The starting design was an 83-residue helical minibinder, modelled against the strands and adjoining loops of pyrimidine/purine nucleoside phosphorylase from Geotalea uraniireducens. All structures and binding outcomes described here were computed, not measured.

Target sequence: MSEFKNVTIIREANVYFNGGVTSRTIIFDSGCKKTLGVMMPGDYEFNTGSAELMEILSGDLDVLLPGADSWQTIKGGESFDVPANAAFKLKVKSLTDYCCSFLD

Starting binder sequence: SMKERVKELLKKLKELIKELREMLASDEPIDQDDGNALIIDLANTIFEIKKNVKDEKLKRRFKRLMKRFKKGSKEYHRRFPGP

Structure prediction before any mutation:
Amino acid sequence: MSEFKNVTIIREANVYFNGGVTSRTIIFDSGCKKTLGVMMPGDYEFNTGSAELMEILSGDLDVLLPGADSWQTIKGGESFDVPANAAFKLKVKSLTDYCCSFLD
Amino acid sequence: SMKERVKELLKKLKELIKELREMLASDEPIDQDDGNALIIDLANTIFEIKKNVKDEKLKRRFKRLMKRFKKGSKEYHRRFPGP
């Protein structure tokens, strides 16, 4: 069981693909940000400003990173990094719960 | 030629950066899916230029455009952290 304590939560949701991907932004006392979200099964493409760590808390997806030769399967308990200023593709195979950290 | 392809990609990059600036400056609310699509197009264009640019004059133009892009990207992501 994991938890974030003493954080600011941005009340308005982030909504992508007509609700296929939704999240809330969490701001820590340090100024660091994370998002906590859910992805429905589907095919998505996203971008990065800062580099990101995508932690998959539960679920099943394939990710295609910039310059990668092939899709990589990621399941609950695993994670993947995305470079700054990049695009990446997701094939979400089952309902997915994630935490995204923005790495400055 | 590859040099001509890079010139066309740099022209596209300049236009996309202008679109980002106009989106950020507009009084209209930004649709997050429209913003995501624009930044993806920017990221892919930048990736292709990085992969193919060899000419030193074009590298300097690319570096100047990248400074403008990074400023816009920072402002965009301050508003719209995603996913």

On the binder's second helix, Q32, D33 and N36 gathered around target Y16 and hydrogen-bonded to the target backbone, while I39 and I40 lay against target N47. From the third helix, H77 hydrogen-bonded to target N47 and G49. The binder's tail ended with P83 among target F46, M54, F88 and Y98. Each design below was made from, and compared with, the best one so far, called the parent.

Introducing I39K increased the binder's predicted affinity. Isoleucine had only rested against target N47, whereas lysine kept that contact and added a hydrogen bond. A flexible chain without isoleucine's branch near the backbone may have fitted better here. This design became the parent.

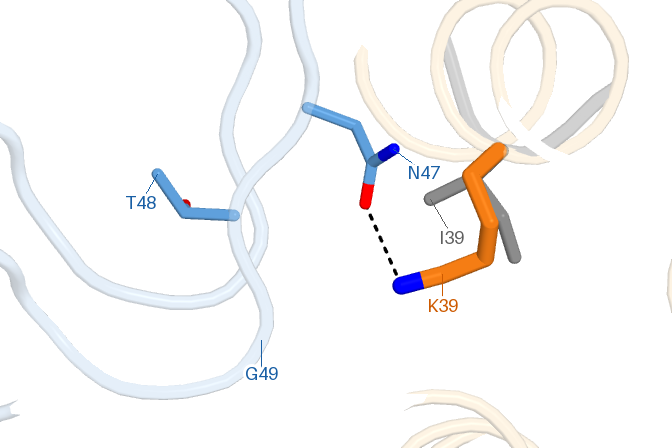
I39K beside target N47, T48 and G49, with the old side chain gray, the new one orange and target residues blue. The close-ups each come from a single predicted structure, whose polar contacts are dashed; the text goes by what most predictions agree on, which may be fewer bonds.

The design carrying K39Y+H77T fell far below the parent in predicted binding. Tyrosine spread over target N47, T48 and G49 and bonded to N85 instead of N47. Threonine still touched target G49 but lost histidine's hydrogen bonds to N47 and the G49 backbone. That loss was a plausible cause, although neither substitution was tested alone.

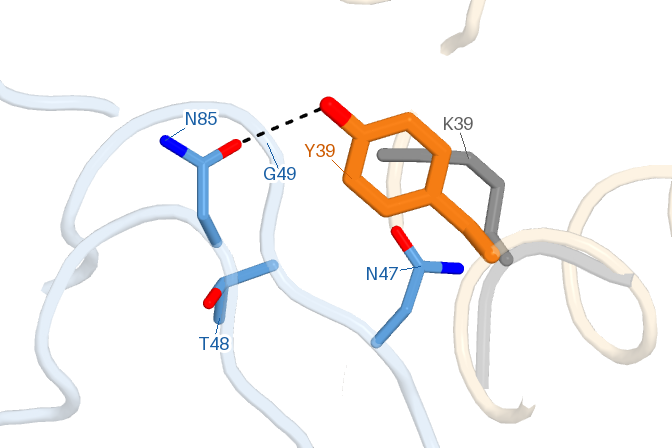
K39Y with target N47, T48, G49 and N85.

K51R was an essentially affinity-neutral change in the model and was not kept. Neither lysine nor arginine made lasting contact with the target from this position, and the charge was conserved. The bond from binder K39 to target N47 disappeared without evident cost.

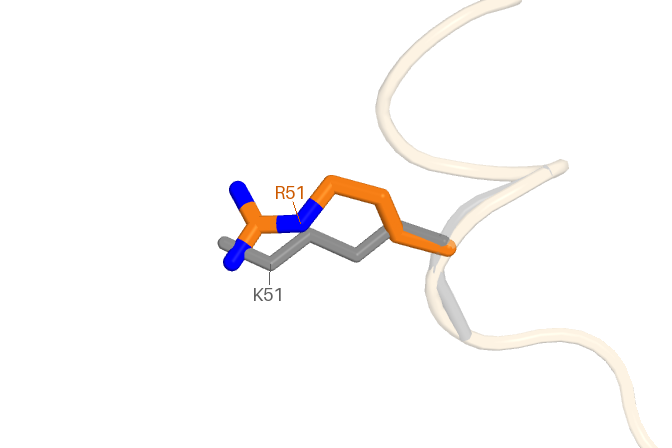
K51R, with no target residue near enough to draw.

Introducing S73N decreased predicted affinity. Serine had only grazed target G49 and N85, and the longer asparagine formed a hydrogen bond to N85. However, binder F69 lost contact with target N85, binder A43 with target A87, and binder K39 lost its hydrogen bond. Together these losses may have outweighed the bonds gained here and elsewhere.

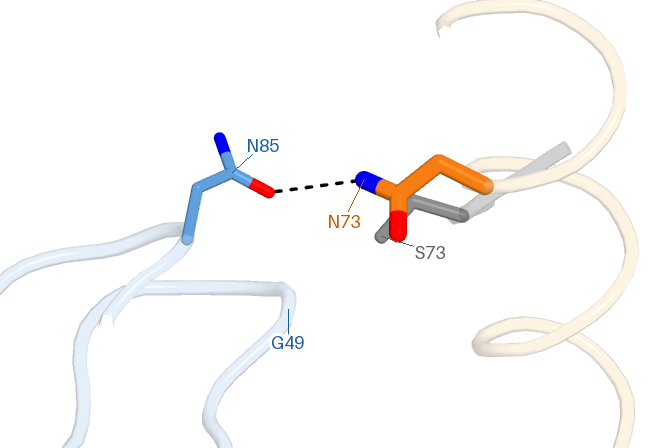
S73N with target G49 and N85.

The design with Q32I+P81W was predicted to bind far more weakly than the parent. Binder Q32 had hydrogen-bonded to target Y16, which an isoleucine side chain cannot do, and binder P81 had touched target F102. The new design could not be placed reliably on the target, so any structural explanation remained tentative.

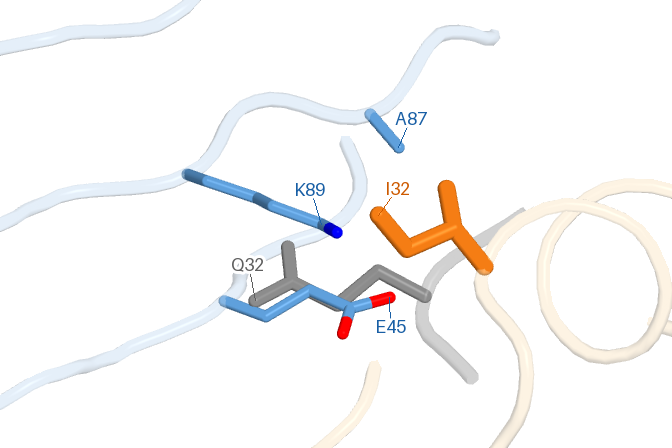
Q32I, with the old binder laid onto the new pose, near target E45, A87 and K89.

Q32R+S73N was computed to enhance affinity, and both substitutions were carried forward. Arginine lay against target N14 and Y16 as glutamine had, but bonded to N14 rather than Y16. Binder N73 again bonded to target N85. Since S73N alone had been unfavorable, the gain probably came from arginine, by itself or in combination with the asparagine.

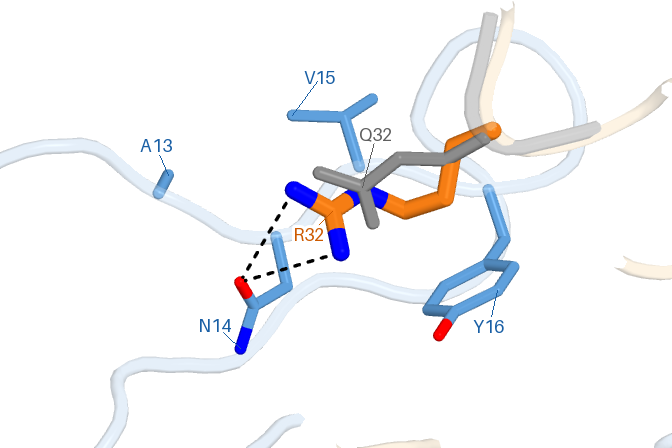
Q32R with target A13, N14, V15 and Y16.

Introducing D33M sharply decreased predicted affinity and left no dependable model of the complex. Aspartate had rested against target Y16 and hydrogen-bonded to the backbone of target F17. A short carboxylate is well suited to accepting a bond from a backbone amide, and methionine presumably could not replace that anchor.

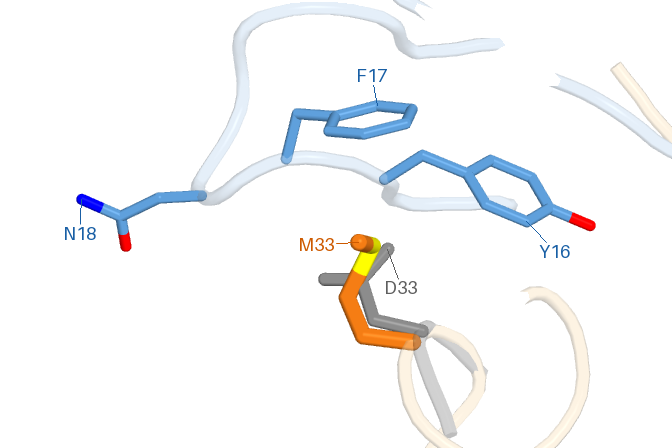
D33M with target Y16, F17 and N18.

The design carrying F47N+P81W roughly matched the parent in predicted binding and was set aside. Binder position 47 exchanged nonpolar contact with target P66 and G67 for a bond to the target N85 backbone. Tryptophan kept proline's contacts with target T25 and F102 and also reached K33. Its tolerance here pointed toward Q32I as the main liability in Q32I+P81W.

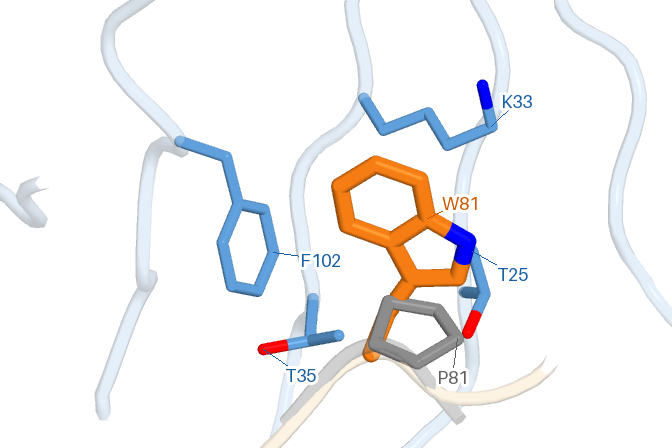
P81W with target T25, K33, T35 and F102.

K39L+H77Y was a strongly affinity-reducing change in the model. Leucine touched target N47 without lysine's hydrogen bond. Tyrosine bonded to target N47 as histidine had, but shifted its backbone bond from target G49 to N47. Meanwhile binder N36 and I40 lost their hold on target N47, suggesting that the pair disturbed the network around this residue.

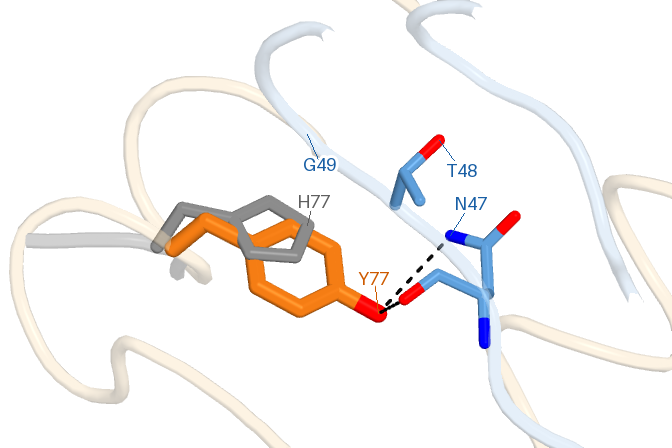
H77Y with target N47, T48 and G49.

Introducing I40V left predicted affinity about unchanged, and the parent was retained. Valine, shorter by a methylene group, reached the same target residues as isoleucine: E45, F46, N47 and A87. In the tail, binder P81 slipped from target T25 and binder P83 lost a bond to target Y98.

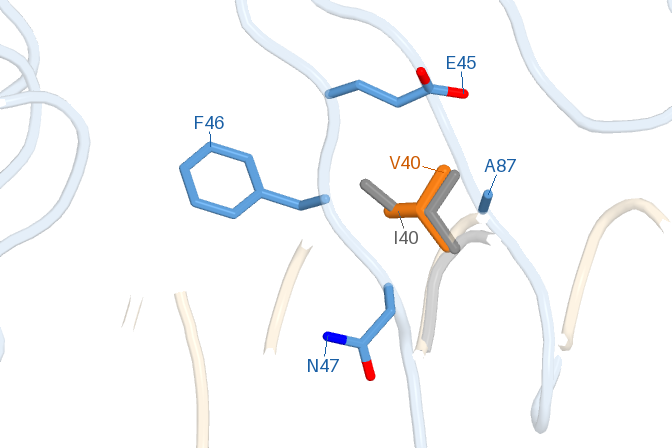
I40V with target E45, F46, N47 and A87.

The design with G82M underperformed the parent in predicted binding. Glycine had made only glancing contact, while methionine settled against target Y16 and F46. Binder N36 lost its contact with those same rings, so the new side chain may have competed for a surface that the second helix already used.

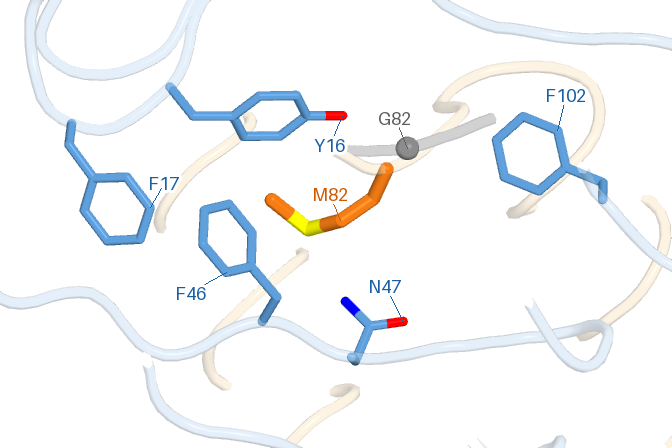
G82M with target Y16, F17, F46, N47 and F102.

D33W+K39Q was computed to reduce affinity greatly, and no trustworthy binding arrangement emerged. The pair removed the aspartate that bonded to the target F17 backbone and the lysine that bonded to target N47. The resemblance to D33M implicated the loss of aspartate, although a contribution from K39Q could not be excluded.

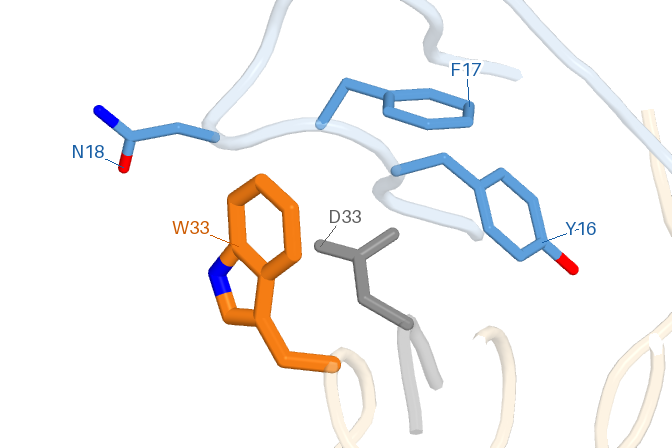
D33W with target Y16, F17 and N18.

Introducing K39L+N44E made little difference to predicted affinity, and the pair was not kept. Leucine preserved contact with target N47 but not the hydrogen bond. Binder N44 had scarcely met the target, and glutamate put a negative charge near target E45. New interactions, including a bond from binder R32 to target Y16, may have offset the repulsion.

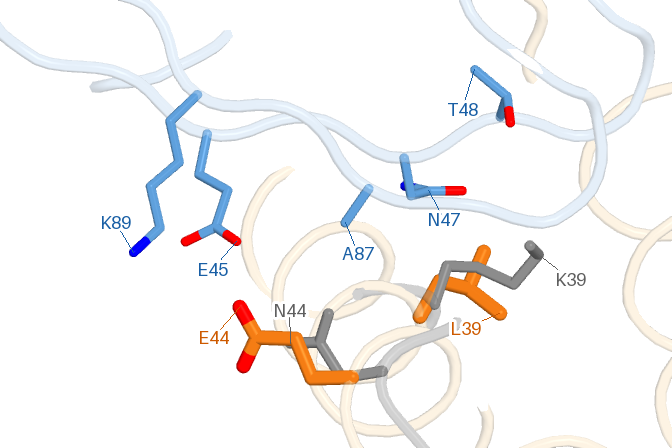
K39L+N44E with target E45, N47, T48, A87 and K89.

The design carrying K39L+F62L slightly outperformed the parent in predicted binding and replaced it. Leucine again lay against target N47 without bonding, while binder position 62 had no persistent target contact before or after. Binder R32 gained a bond to target Y16, and binder F69 and K70 met target N85, although binder N36 lost a bond to target N47. The small gain could not be assigned to either substitution.

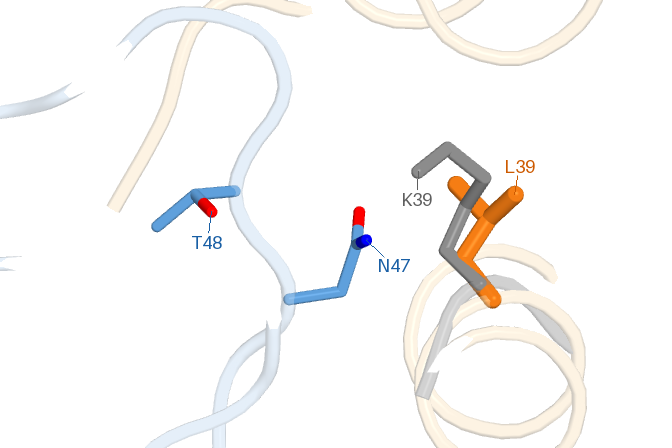
K39L with target N47 and T48.

F47H+P81G was an affinity-reducing change by prediction. Histidine only brushed target G67, against which phenylalanine had rested, and glycine gave up proline's contacts with target T25 and F102. Binder P83 also lost its bond to target T35 and its contact with M54. Thinner packing at both sites may have caused the decline.

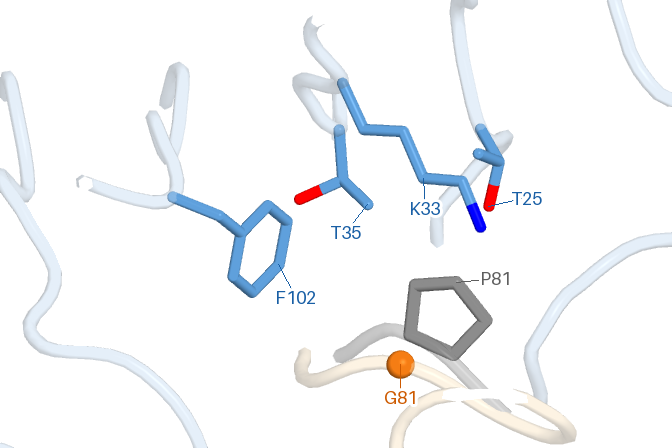
P81G with target T25, K33, T35 and F102.

Introducing I40V into this parent increased predicted affinity, and the substitution was carried forward. Valine stayed against target E45, F46 and N47 and gave up isoleucine's contact with A87. The contacts did not explain the gain. Because the same substitution had been neutral earlier, its value may have depended on the neighboring binder L39 or on L62.

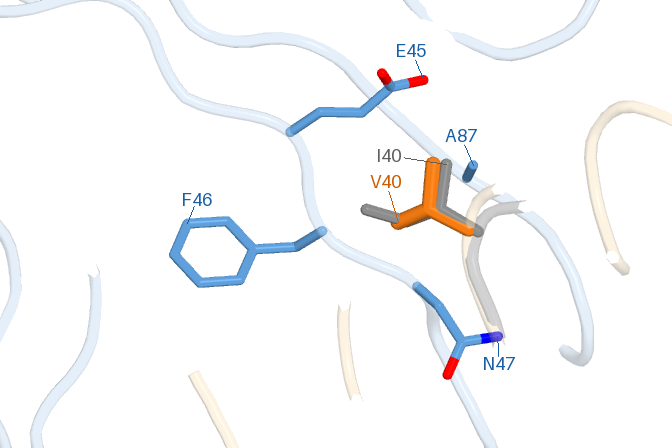
I40V with target E45, F46, N47 and A87.

The design with P81G was about level with the parent in predicted binding and was not kept. Glycine again left target T25 and F102, while binder P83 lost its bond to target T35 and gained contact with Y16. Proline's packing thus appeared dispensable here, suggesting that the decline with F47H+P81G had involved the histidine, although the parents differed.

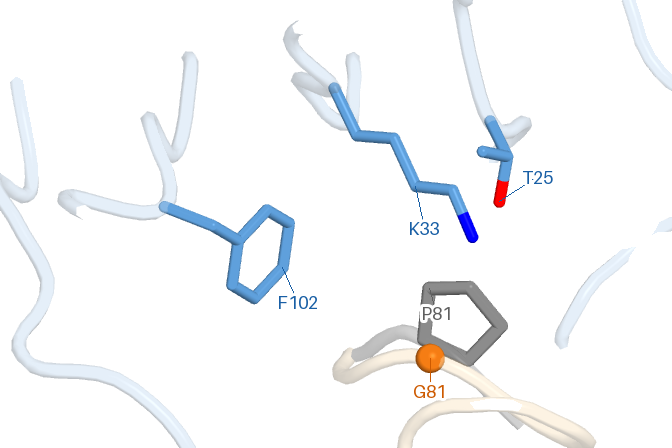
P81G with target T25, K33 and F102.

V40R+P83F was computed to lower affinity steeply. Phenylalanine made broader nonpolar contact than proline, adding target V21, M39, F88, L90 and C100. Arginine bonded to the target E45 backbone, while binder N36 lost its bonds to the backbone of target E45 and N47 and its contact with F46. The long arginine may have displaced N36, though the two substitutions were not separated.

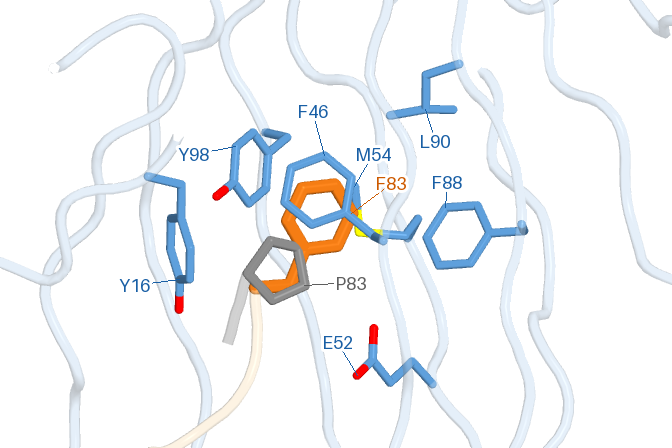
P83F with target Y16, F46, E52, M54, F88, L90 and Y98.

Introducing H77Y+P83Y left predicted affinity much the same, and the parent stood. Binder Y77 again bonded to the backbone of target N47 rather than G49. Binder Y83 kept proline's contact with target F46, met Y16 and F88, and bonded to E52. Unlike in K39L+H77Y, binder N36 lost no bonds, which may explain why tyrosine at position 77 was tolerated here. Compensation by Y83 was also possible.

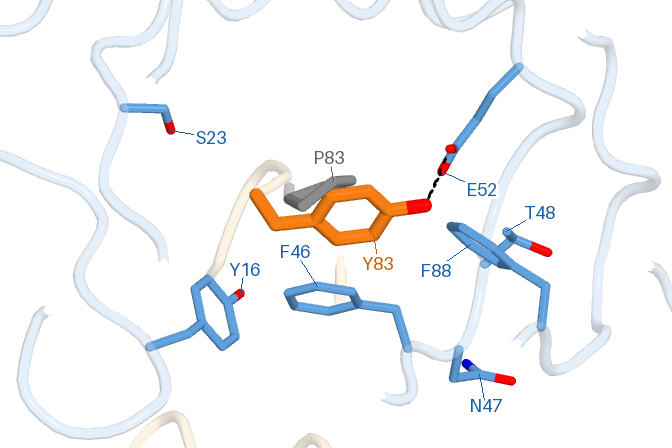
P83Y with target Y16, S23, F46, N47, T48, E52 and F88.

The best design overall differed from the start by Q32R+I39L+I40V+F62L+S73N. It was predicted to bind far better than the starting design, and its interface was modelled with confidence.

Final binder sequence: SMKERVKELLKKLKELIKELREMLASDEPIDRDDGNALLVDLANTIFEIKKNVKDEKLKRRLKRLMKRFKKGNKEYHRRFPGP

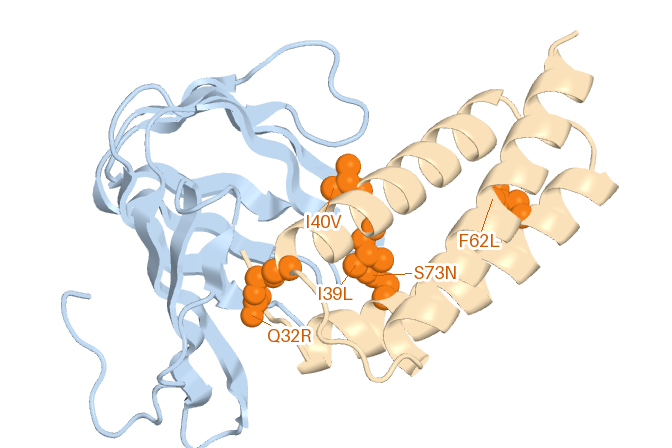
The whole final complex, with the target pale blue, the binder pale orange and the side chains that differ from the start as orange spheres.

The predictions favored a binder that held the target's backbone with polar side chains: D33 at target F17, N36 at target E45 and N47, and H77 at target G49. Around these anchors they favored arginine at binder position 32, against target N14 and Y16, paired with asparagine at 73 near target N85. Modest aliphatic side chains, leucine at 39 and valine at 40, suited the strand around target N47. Binder F47 covered target P66 and G67, while a glycine at 82 and a ring at 83 let the tail settle among target F46, M54 and Y98.

The predictions disfavored bulky nonpolar replacements for binder D33, methionine at 82, and asparagine at 73 without R32. On the less certain evidence of paired substitutions, they also disfavored isoleucine at 32, arginine at 40, histidine at 47 and threonine at 77. Added contact was generally a poor trade when it pulled binder N36 away from the target.